The target is flavin reductase, an enzyme that reduces flavin cofactors. Its binding site combines an N-terminal helix, a pocket lined by strands, short helices and loops, and an aromatic C-terminal tail.

Target sequence: MITRSLDNALKRIISGVYVITTRAGDIINGMTAAWVTRVSFNPPMLCVAIGKTRYTHELIEKSGVFAVNILGENQIDLGKHFGFKSGRDFNKFQGIPYETEKTGSPILKDTAGYLDCEVRNSCDAGDHTIFVGKIVSAGVNPEIRPLIYRREDFF

The starting design is a 94-residue minibinder: ELKNYQVYGVKVGDLKIEIVIVGKEADAEVNGKEVKVLSAEAKYDKKKDTVKLKLIYIDANGKKYKLKVVEKDQENSGMPQYFEVPASSLTLLN

In silico complex, binder last:
């Protein structure tokens, strides 16, 4: 009872679906995250919660940079690709086109948009780190609507 | 008490099993229908970077099953981990 009540309540927090990318030296990686929000107007900043065991977490700690790739409504499979595989043992970018802007973090093609970020601060949130990123470049594909996270799309 | 919140999705053949764990309590659904959970445990092995998940449940027909999953950890935040596993991962205990 309490387990379903908690889960049902948490599911009512609406979020998008994002692929968080980074580059540390010659290594690039990305992972799917739903816990992204804007946190400042001046300077423009957002934050993302990244699990402490994720490969992308240690890469962001080393690089101090990341990009938020805003998935489009038809990109559920891309979200599964980056979210259900680990970059520790697998090159997630095999056959997946990307560019770079300011930070060297991969900017995925054909998403709804992107926000390229430099880490300015971080704090612990239990089993996650909240990375606060200053936005240093941004773009949109105005014909692509953002994907809203729904558990049933991913299970 | 609200701690150790975890959610897993597991596909075994045509069965879709959703497992919600909070502390030592758990709920599960099989193909969208709630089942009686006898036990559930999920552990992360840092050395192997794997998740070990064990579920014992009774389905709607009174059949008791054991699900055992050992899989590489997945790189997401804010979504359940989803595992597609072979039929041998699910054992009838009757």
């Amino acid at each position: 009872m309490i387990t379903r009540s908690l889960d049902n309540a948490l599911k009512r927090i609406i979020s998008g679906v994002y692929v968080i990318t980074t580059r540390a030296g010659d290594i690039i990686n990305g992972m799917t995250a739903a816990w992204v929000t804007r946190v400042s107007f001046n300077p423009p900043m957002l934050c993302v919660a990244i699990g402490k065991t994720r490969y992308t977490h240690e890469l962001i700690e080393k690089s101090g940079v990341f990009a938020v790739n805003i998935l489009g409504e038809n990109q559920i499979d891309l979200g599964k690709h980056f979210g259900f595989k680990s970059g520790r043992d697998f090159n997630k970018f095999q056959g997946i086109p990307y560019e770079t802007e300011k930070t060297g973090s991969p900017i995925l093609k054909d998403t709804a948009g992107y926000l390229d970020c430099e880490v300015r601060n971080s704090c612990d949130a239990g089993d996650h780190t909240i990375f606060v990123g200053k936005i240093v470049s941004a773009g949109v594909n105005p014909e692509i609507r953002p994907l809203i996270y729904r558990r049933e799309d991913f299970f | 008490e609200l701690k150790n919140y975890q959610v897993y999705g597991v596909k075994v053949g045509d069965l879709k099993i959703e497992i919600v764990i909070v502390g030592k309590e758990a709920d599960a659904e099989v193909n969208g229908k709630e089942v009686k959970v006898l036990s559930a445990e999920a552990k992360y092995d840092k050395k192997k970077d794997t998740v070990k998940l064990k579920l014992i449940y009774i389905d709607a027909n009174g059949k008791k099953y054991k699900l055992k999953v050992v899989e590489k950890d997945q790189e997401n935040s804010g979504m359940p981990q989803y595992f597609e596993v072979p039929a041998s991962s699910l054992t009838l205990l009757n």

Every structure and outcome here is computed, so changes in binding are predictions rather than measurements. Each round mutates the best binder so far, called the parent sequence.

## Round 1

Binder E29 forms a salt bridge with target R4. Binder E75 pairs with target K92 and hydrogen-bonds to N29, T56 and nearby backbone. What does E29→W + E75→W do?

Predicted affinity decreases. W29 only grazes target R4, while W75 lies against target N29, Y55, G87, R88 and K92 without the glutamate's side-chain bonds. Aromatic bulk probably cannot repay the lost polar interactions.

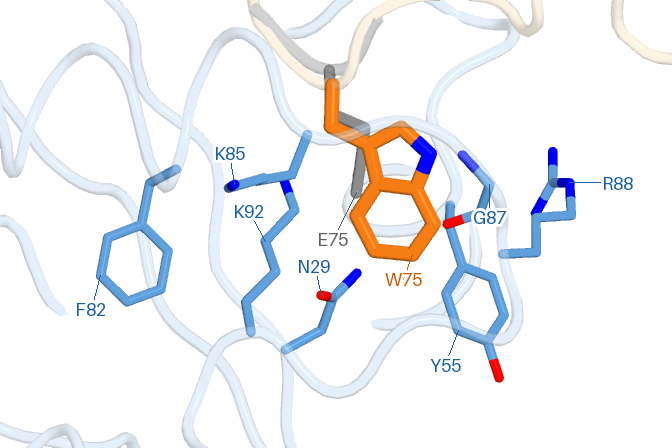
E75→W near target N29, Y55 and K92, with the old side chain gray, the new one orange and target residues blue. Throughout, dashed lines are the polar contacts of just the one model drawn; the discussion ignores those that don't recur across predictions.

## Round 2

Binder V10 brushes target F155, Q74 rests on target F84, and S77 hydrogen-bonds to target G51 and H128. How does V10→I + Q74→I + S77→I fare?

It is inferior by the score. I10 changes little, and I74 adds target K85. I77 keeps its backbone pairing and meets target M31, A33, W35, I50 and H128, but loses the hydroxyl's bonds, a plausible cost.

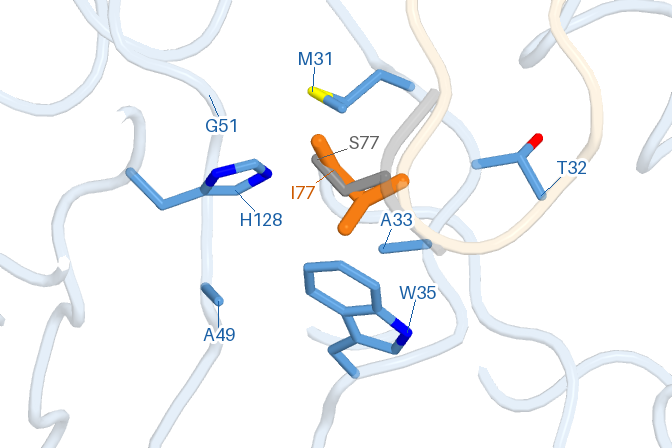
S77→I among target M31, W35, G51 and H128.

## Round 3

Binder D27 hydrogen-bonds to target T3 and R4, Q74 touches target F84, and S77 bonds to target H128. What follows from D27→E + Q74→F + S77→T?

Computed binding goes down. E27 gains a salt bridge to target R4, and F74 keeps the old contacts. T77 bonds to the backbone of target A49 and G51 but merely touches H128. The lost bonds to target T3 and H128 may matter, though neither is tested alone.

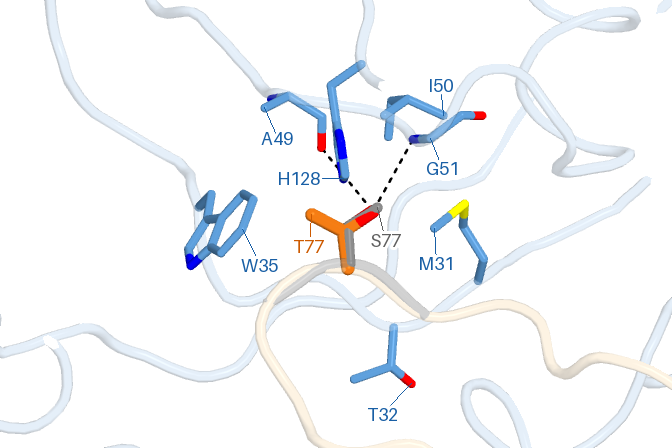
S77→T beside target A49, G51 and H128.

## Round 4

Binder A28 has no lasting target contact, whereas E75 reaches target N29, T56 and K92. What is the effect of A28→E + E75→D?

Predicted affinity decreases sharply, and the binder cannot be placed reliably. Aspartate keeps the charge but may be too short to reach the same partners. E28 could also disturb the binder's fold.

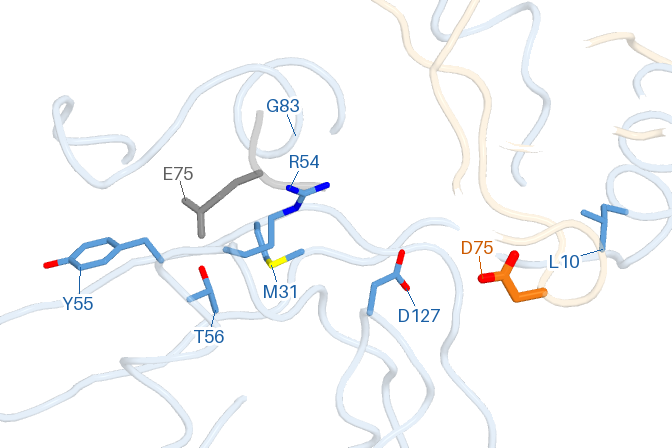
E75→D laid onto the parent's pose, near target R54, Y55 and T56.

## Round 5

Binder D27 bonds to target T3, E75 pairs with target K92, and G78 skims target A34, W35 and Y149. What happens with D27→E + E75→K + G78→A?

The variant is far inferior by the score, with no trustworthy pose from which to read contacts. A positive charge near target K92 and R54 is a likely difficulty, although the other mutations may contribute.

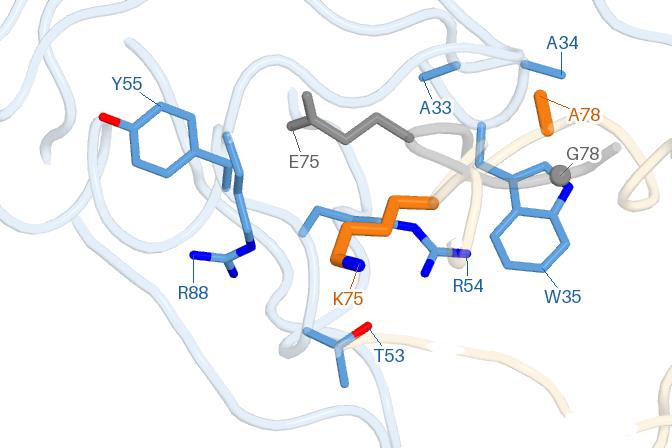
E75→K + G78→A laid onto the parent's pose, near target A34, W35, R54 and R88.

## Round 6

Binder E75 fills the target's polar pocket, and G78 sits lightly by target A34 and Y149. How does the complex respond to E75→M + G78→V?

The modelled interface deteriorates greatly. M75 contacts only target R54, while V78 meets target T32, A33, A34 and Y149. Methionine has length but no carboxylate, so losing the polar network probably outweighs the added packing.

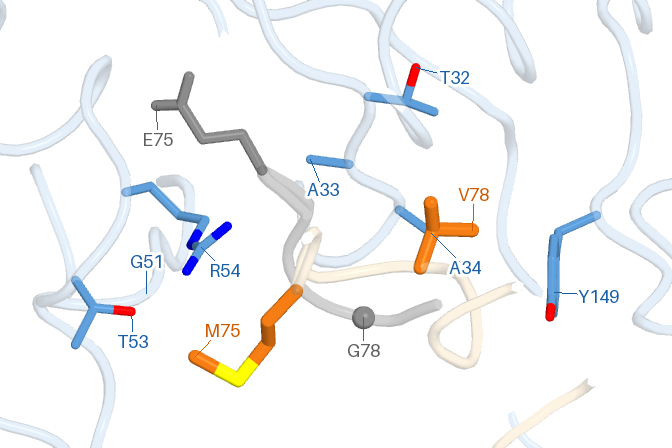
E75→M + G78→V near target T32, R54 and Y149, with the old binder laid onto the new pose.

## Round 7

Binder E29 pairs with target R4, G78 grazes target A34, and M79 nestles among target T32, F84, Y149 and F154. Where does E29→Q + G78→F + M79→F lead?

The combination is predicted to diminish binding. Q29 loses contact, F78 takes over much of the methionine's surface, and F79 hardly reaches the target. Binder S77 loses its bonds to target A34, G51 and H128, suggesting that the rings distort this segment.

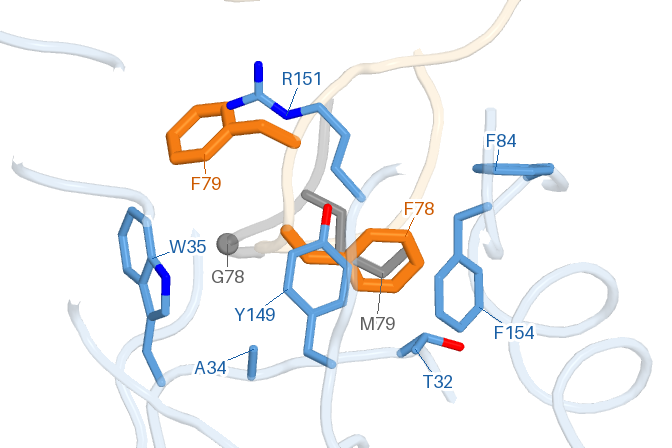
G78→F + M79→F among target T32, Y149 and F154.

## Round 8

Binder loop residues L2 and Q74 lean on target I2 and F84, respectively. Does L2→W + Q74→L shift the prediction?

Computed binding is essentially unchanged, and the starting design remains the parent sequence. W2 adds target L6, while L74 retains target F84 and the backbone bond to R54. The glutamine amide appears dispensable.

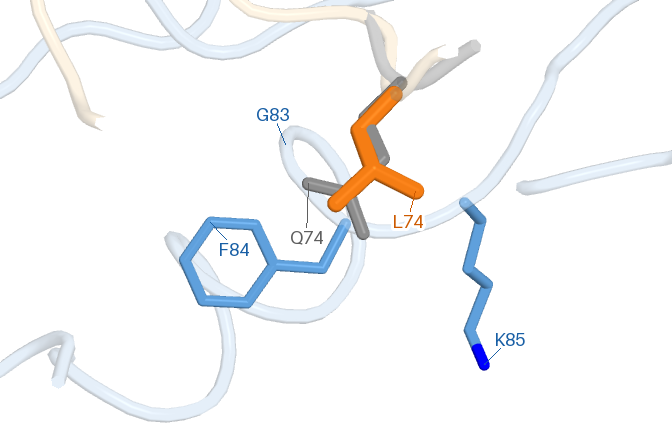
Q74→L beside target G83, F84 and K85.

## Round 9

Binder L2 touches target I2, Y5 covers target L6, D7 and L10, and Y82 lies against target F84 and F155. What comes of L2→Y + Y5→D + Y82→V?

Predicted affinity increases, and this becomes the parent sequence. Y2 has no stable contact, D5 brushes target D127, and V82 keeps both phenylalanines. Binder K11 and K16 now engage target F155, perhaps because valine leaves the tail more room. With helix contacts lost, however, the gain is not clearly explained.

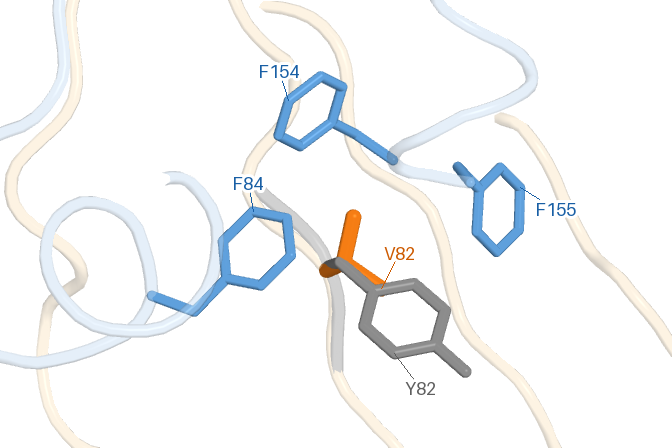
Y82→V beside target F84, F154 and F155.

## Round 10

Binder Q74 rests on target F84, and N76 hydrogen-bonds to the backbone of target G83. What does Q74→A + N76→F bring?

Computed binding goes down steeply. A74 loses target F84. F76 contacts target T32, G83, F84 and F154 but gives up the G83 bond, and binder E75 and S77 lose bonds too. The ring may unseat its neighbors.

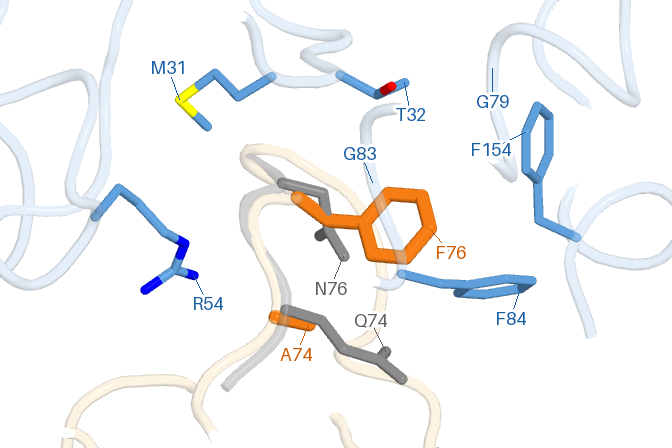
Q74→A + N76→F near target T32, G83, F84 and F154.

## Round 11

Binder D73 forms a salt bridge with target R54, while G78 skims target A34 and W35. How does D73→M + G78→N compare?

The modelled interface deteriorates. M73 touches target R54 without pairing charges. N78 bonds to target A34, W35 and H128, while binder S77 loses its bonds to target A34, A49 and H128. The asparagine seems to compete with the serine for partners.

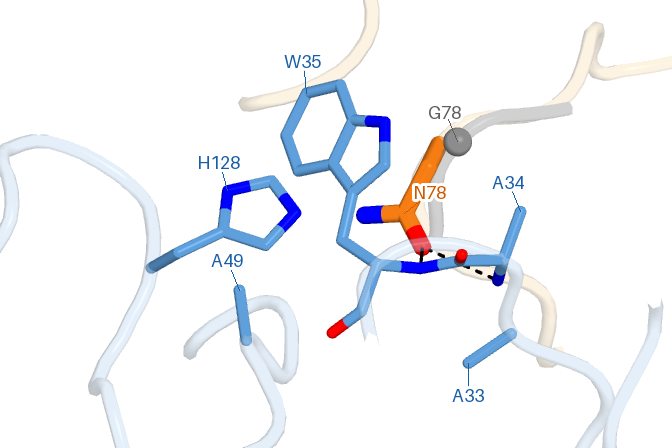
G78→N beside target A34, W35 and H128.

## Round 12

At the target's N-terminal helix, binder V22 touches T3, and binder D27 hydrogen-bonds to T3 and R4. What results from V22→F + D27→Y?

The pair is predicted to boost binding, and both mutations are carried forward. F22 reaches target L6 and L10, while Y27 lies along target T3 and R4. Covering the helix's leucines is a plausible benefit, though the credit cannot be divided.

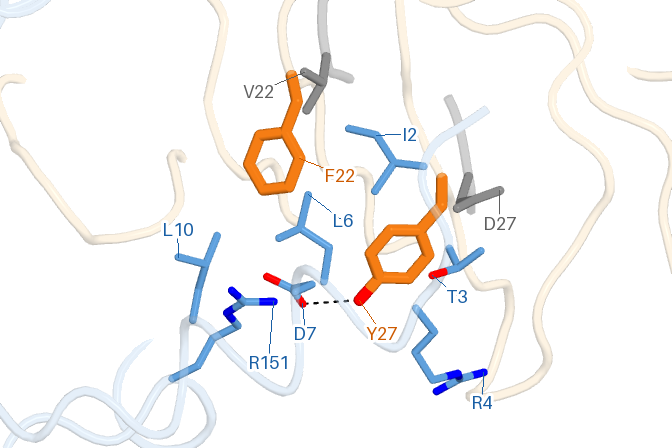
V22→F + D27→Y against target T3, R4, L6 and L10.

## Round 13

Binder F22 covers target L6 and L10, and Q81 only just reaches target R54. What about F22→M + Q81→M?

This variant is superior by the score and becomes the parent sequence. M22 spans target T3, L6, D7 and L10, while M81 stays peripheral. A flexible chain may follow the helix better than a rigid ring, offsetting hydrogen bonds lost elsewhere, but M81 could contribute.

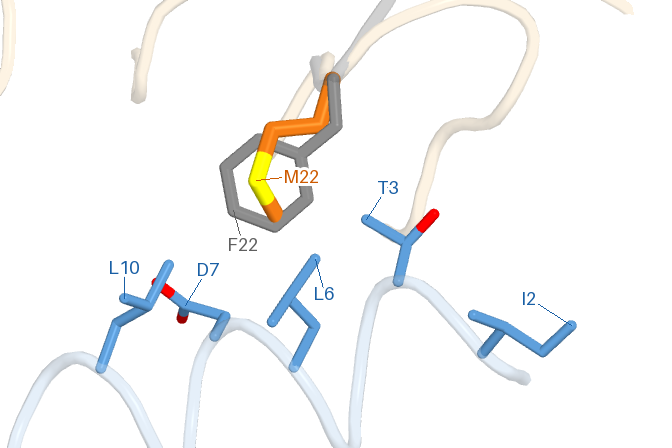
F22→M along target T3, L6, D7 and L10.

## Round 14

Binder G9 grazes target F155. Binder D73 pairs with target R54 and shares a backbone bond with S86. Which way does G9→E + D73→N go?

Predicted affinity decreases. E9 settles against target F155, which binder K11 no longer touches. N73 bonds to the backbone of target T53 in place of its former partners. As in round 11, removing the charge beside target R54 is a likely cost.

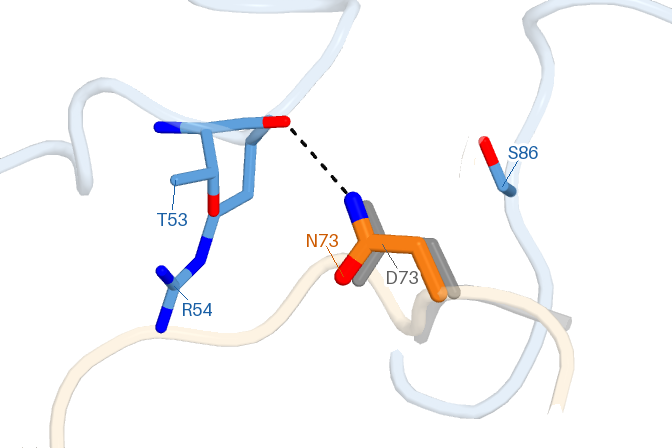
D73→N near target T53, R54 and S86.

## Round 15

Binder Q74 touches target F84, E75 bonds to target N29, T56 and K92, and N76 bonds to target G83. What does Q74→V + E75→I + N76→L produce?

Computed binding goes down by a wide margin. V74 and L76 both meet target F84, but I75 touches only target R54. Nonpolar side chains presumably leave the pocket's polar groups unsatisfied.

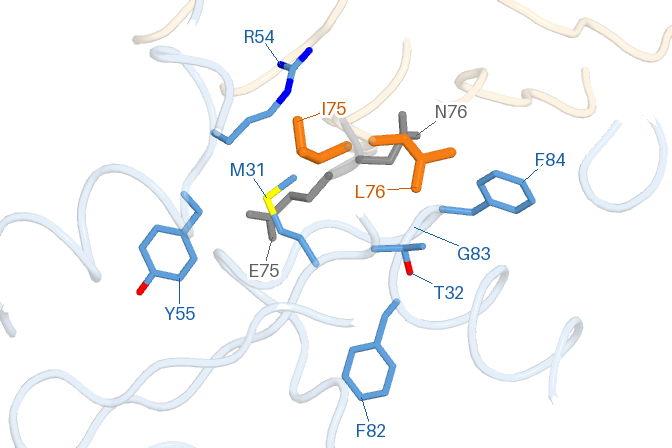
E75→I + N76→L among target T32, R54, G83 and F84.

## What the target favors

The best design comes from round 13 and is far superior to the start by the score, with a confidently predicted interface. It carries L2→Y + Y5→D + V22→M + D27→Y + Q81→M + Y82→V.

Final sequence: EYKNDQVYGVKVGDLKIEIVIMGKEAYAEVNGKEVKVLSAEAKYDKKKDTVKLKLIYIDANGKKYKLKVVEKDQENSGMPMVFEVPASSLTLLN

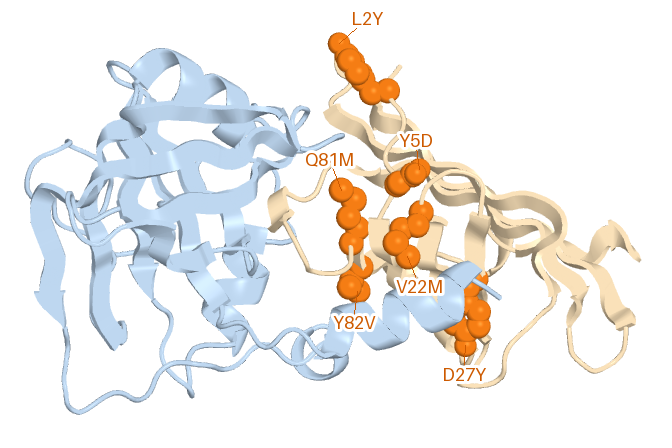
The final complex, with the target pale blue, the binder pale orange and side chains that differ from the start as orange spheres.

The predictions favor a polar anchor, although no mutation is tested alone. Binder E75 supplies the reach and charge for target N29, T56 and K92. Around it, binder D73 offers an acid to target R54, N76 an amide to target G83, and S77 a small hydroxyl to target H128. Glycine at binder position 78 appears to leave room for this arrangement, with M79 resting against target Y149 and F154.

The predicted gains come on the flanks, in designs with a flexible hydrophobic residue at binder position 22 and an aromatic at 27 against the target's N-terminal helix, and a compact nonpolar residue at 82 beside target F84 and F155. Binder position 74 tolerates leucine. The predictions disfavor replacing binder E75, neutralizing D73, making N76 hydrophobic, or enlarging S77 or G78, even when the replacement adds contacts.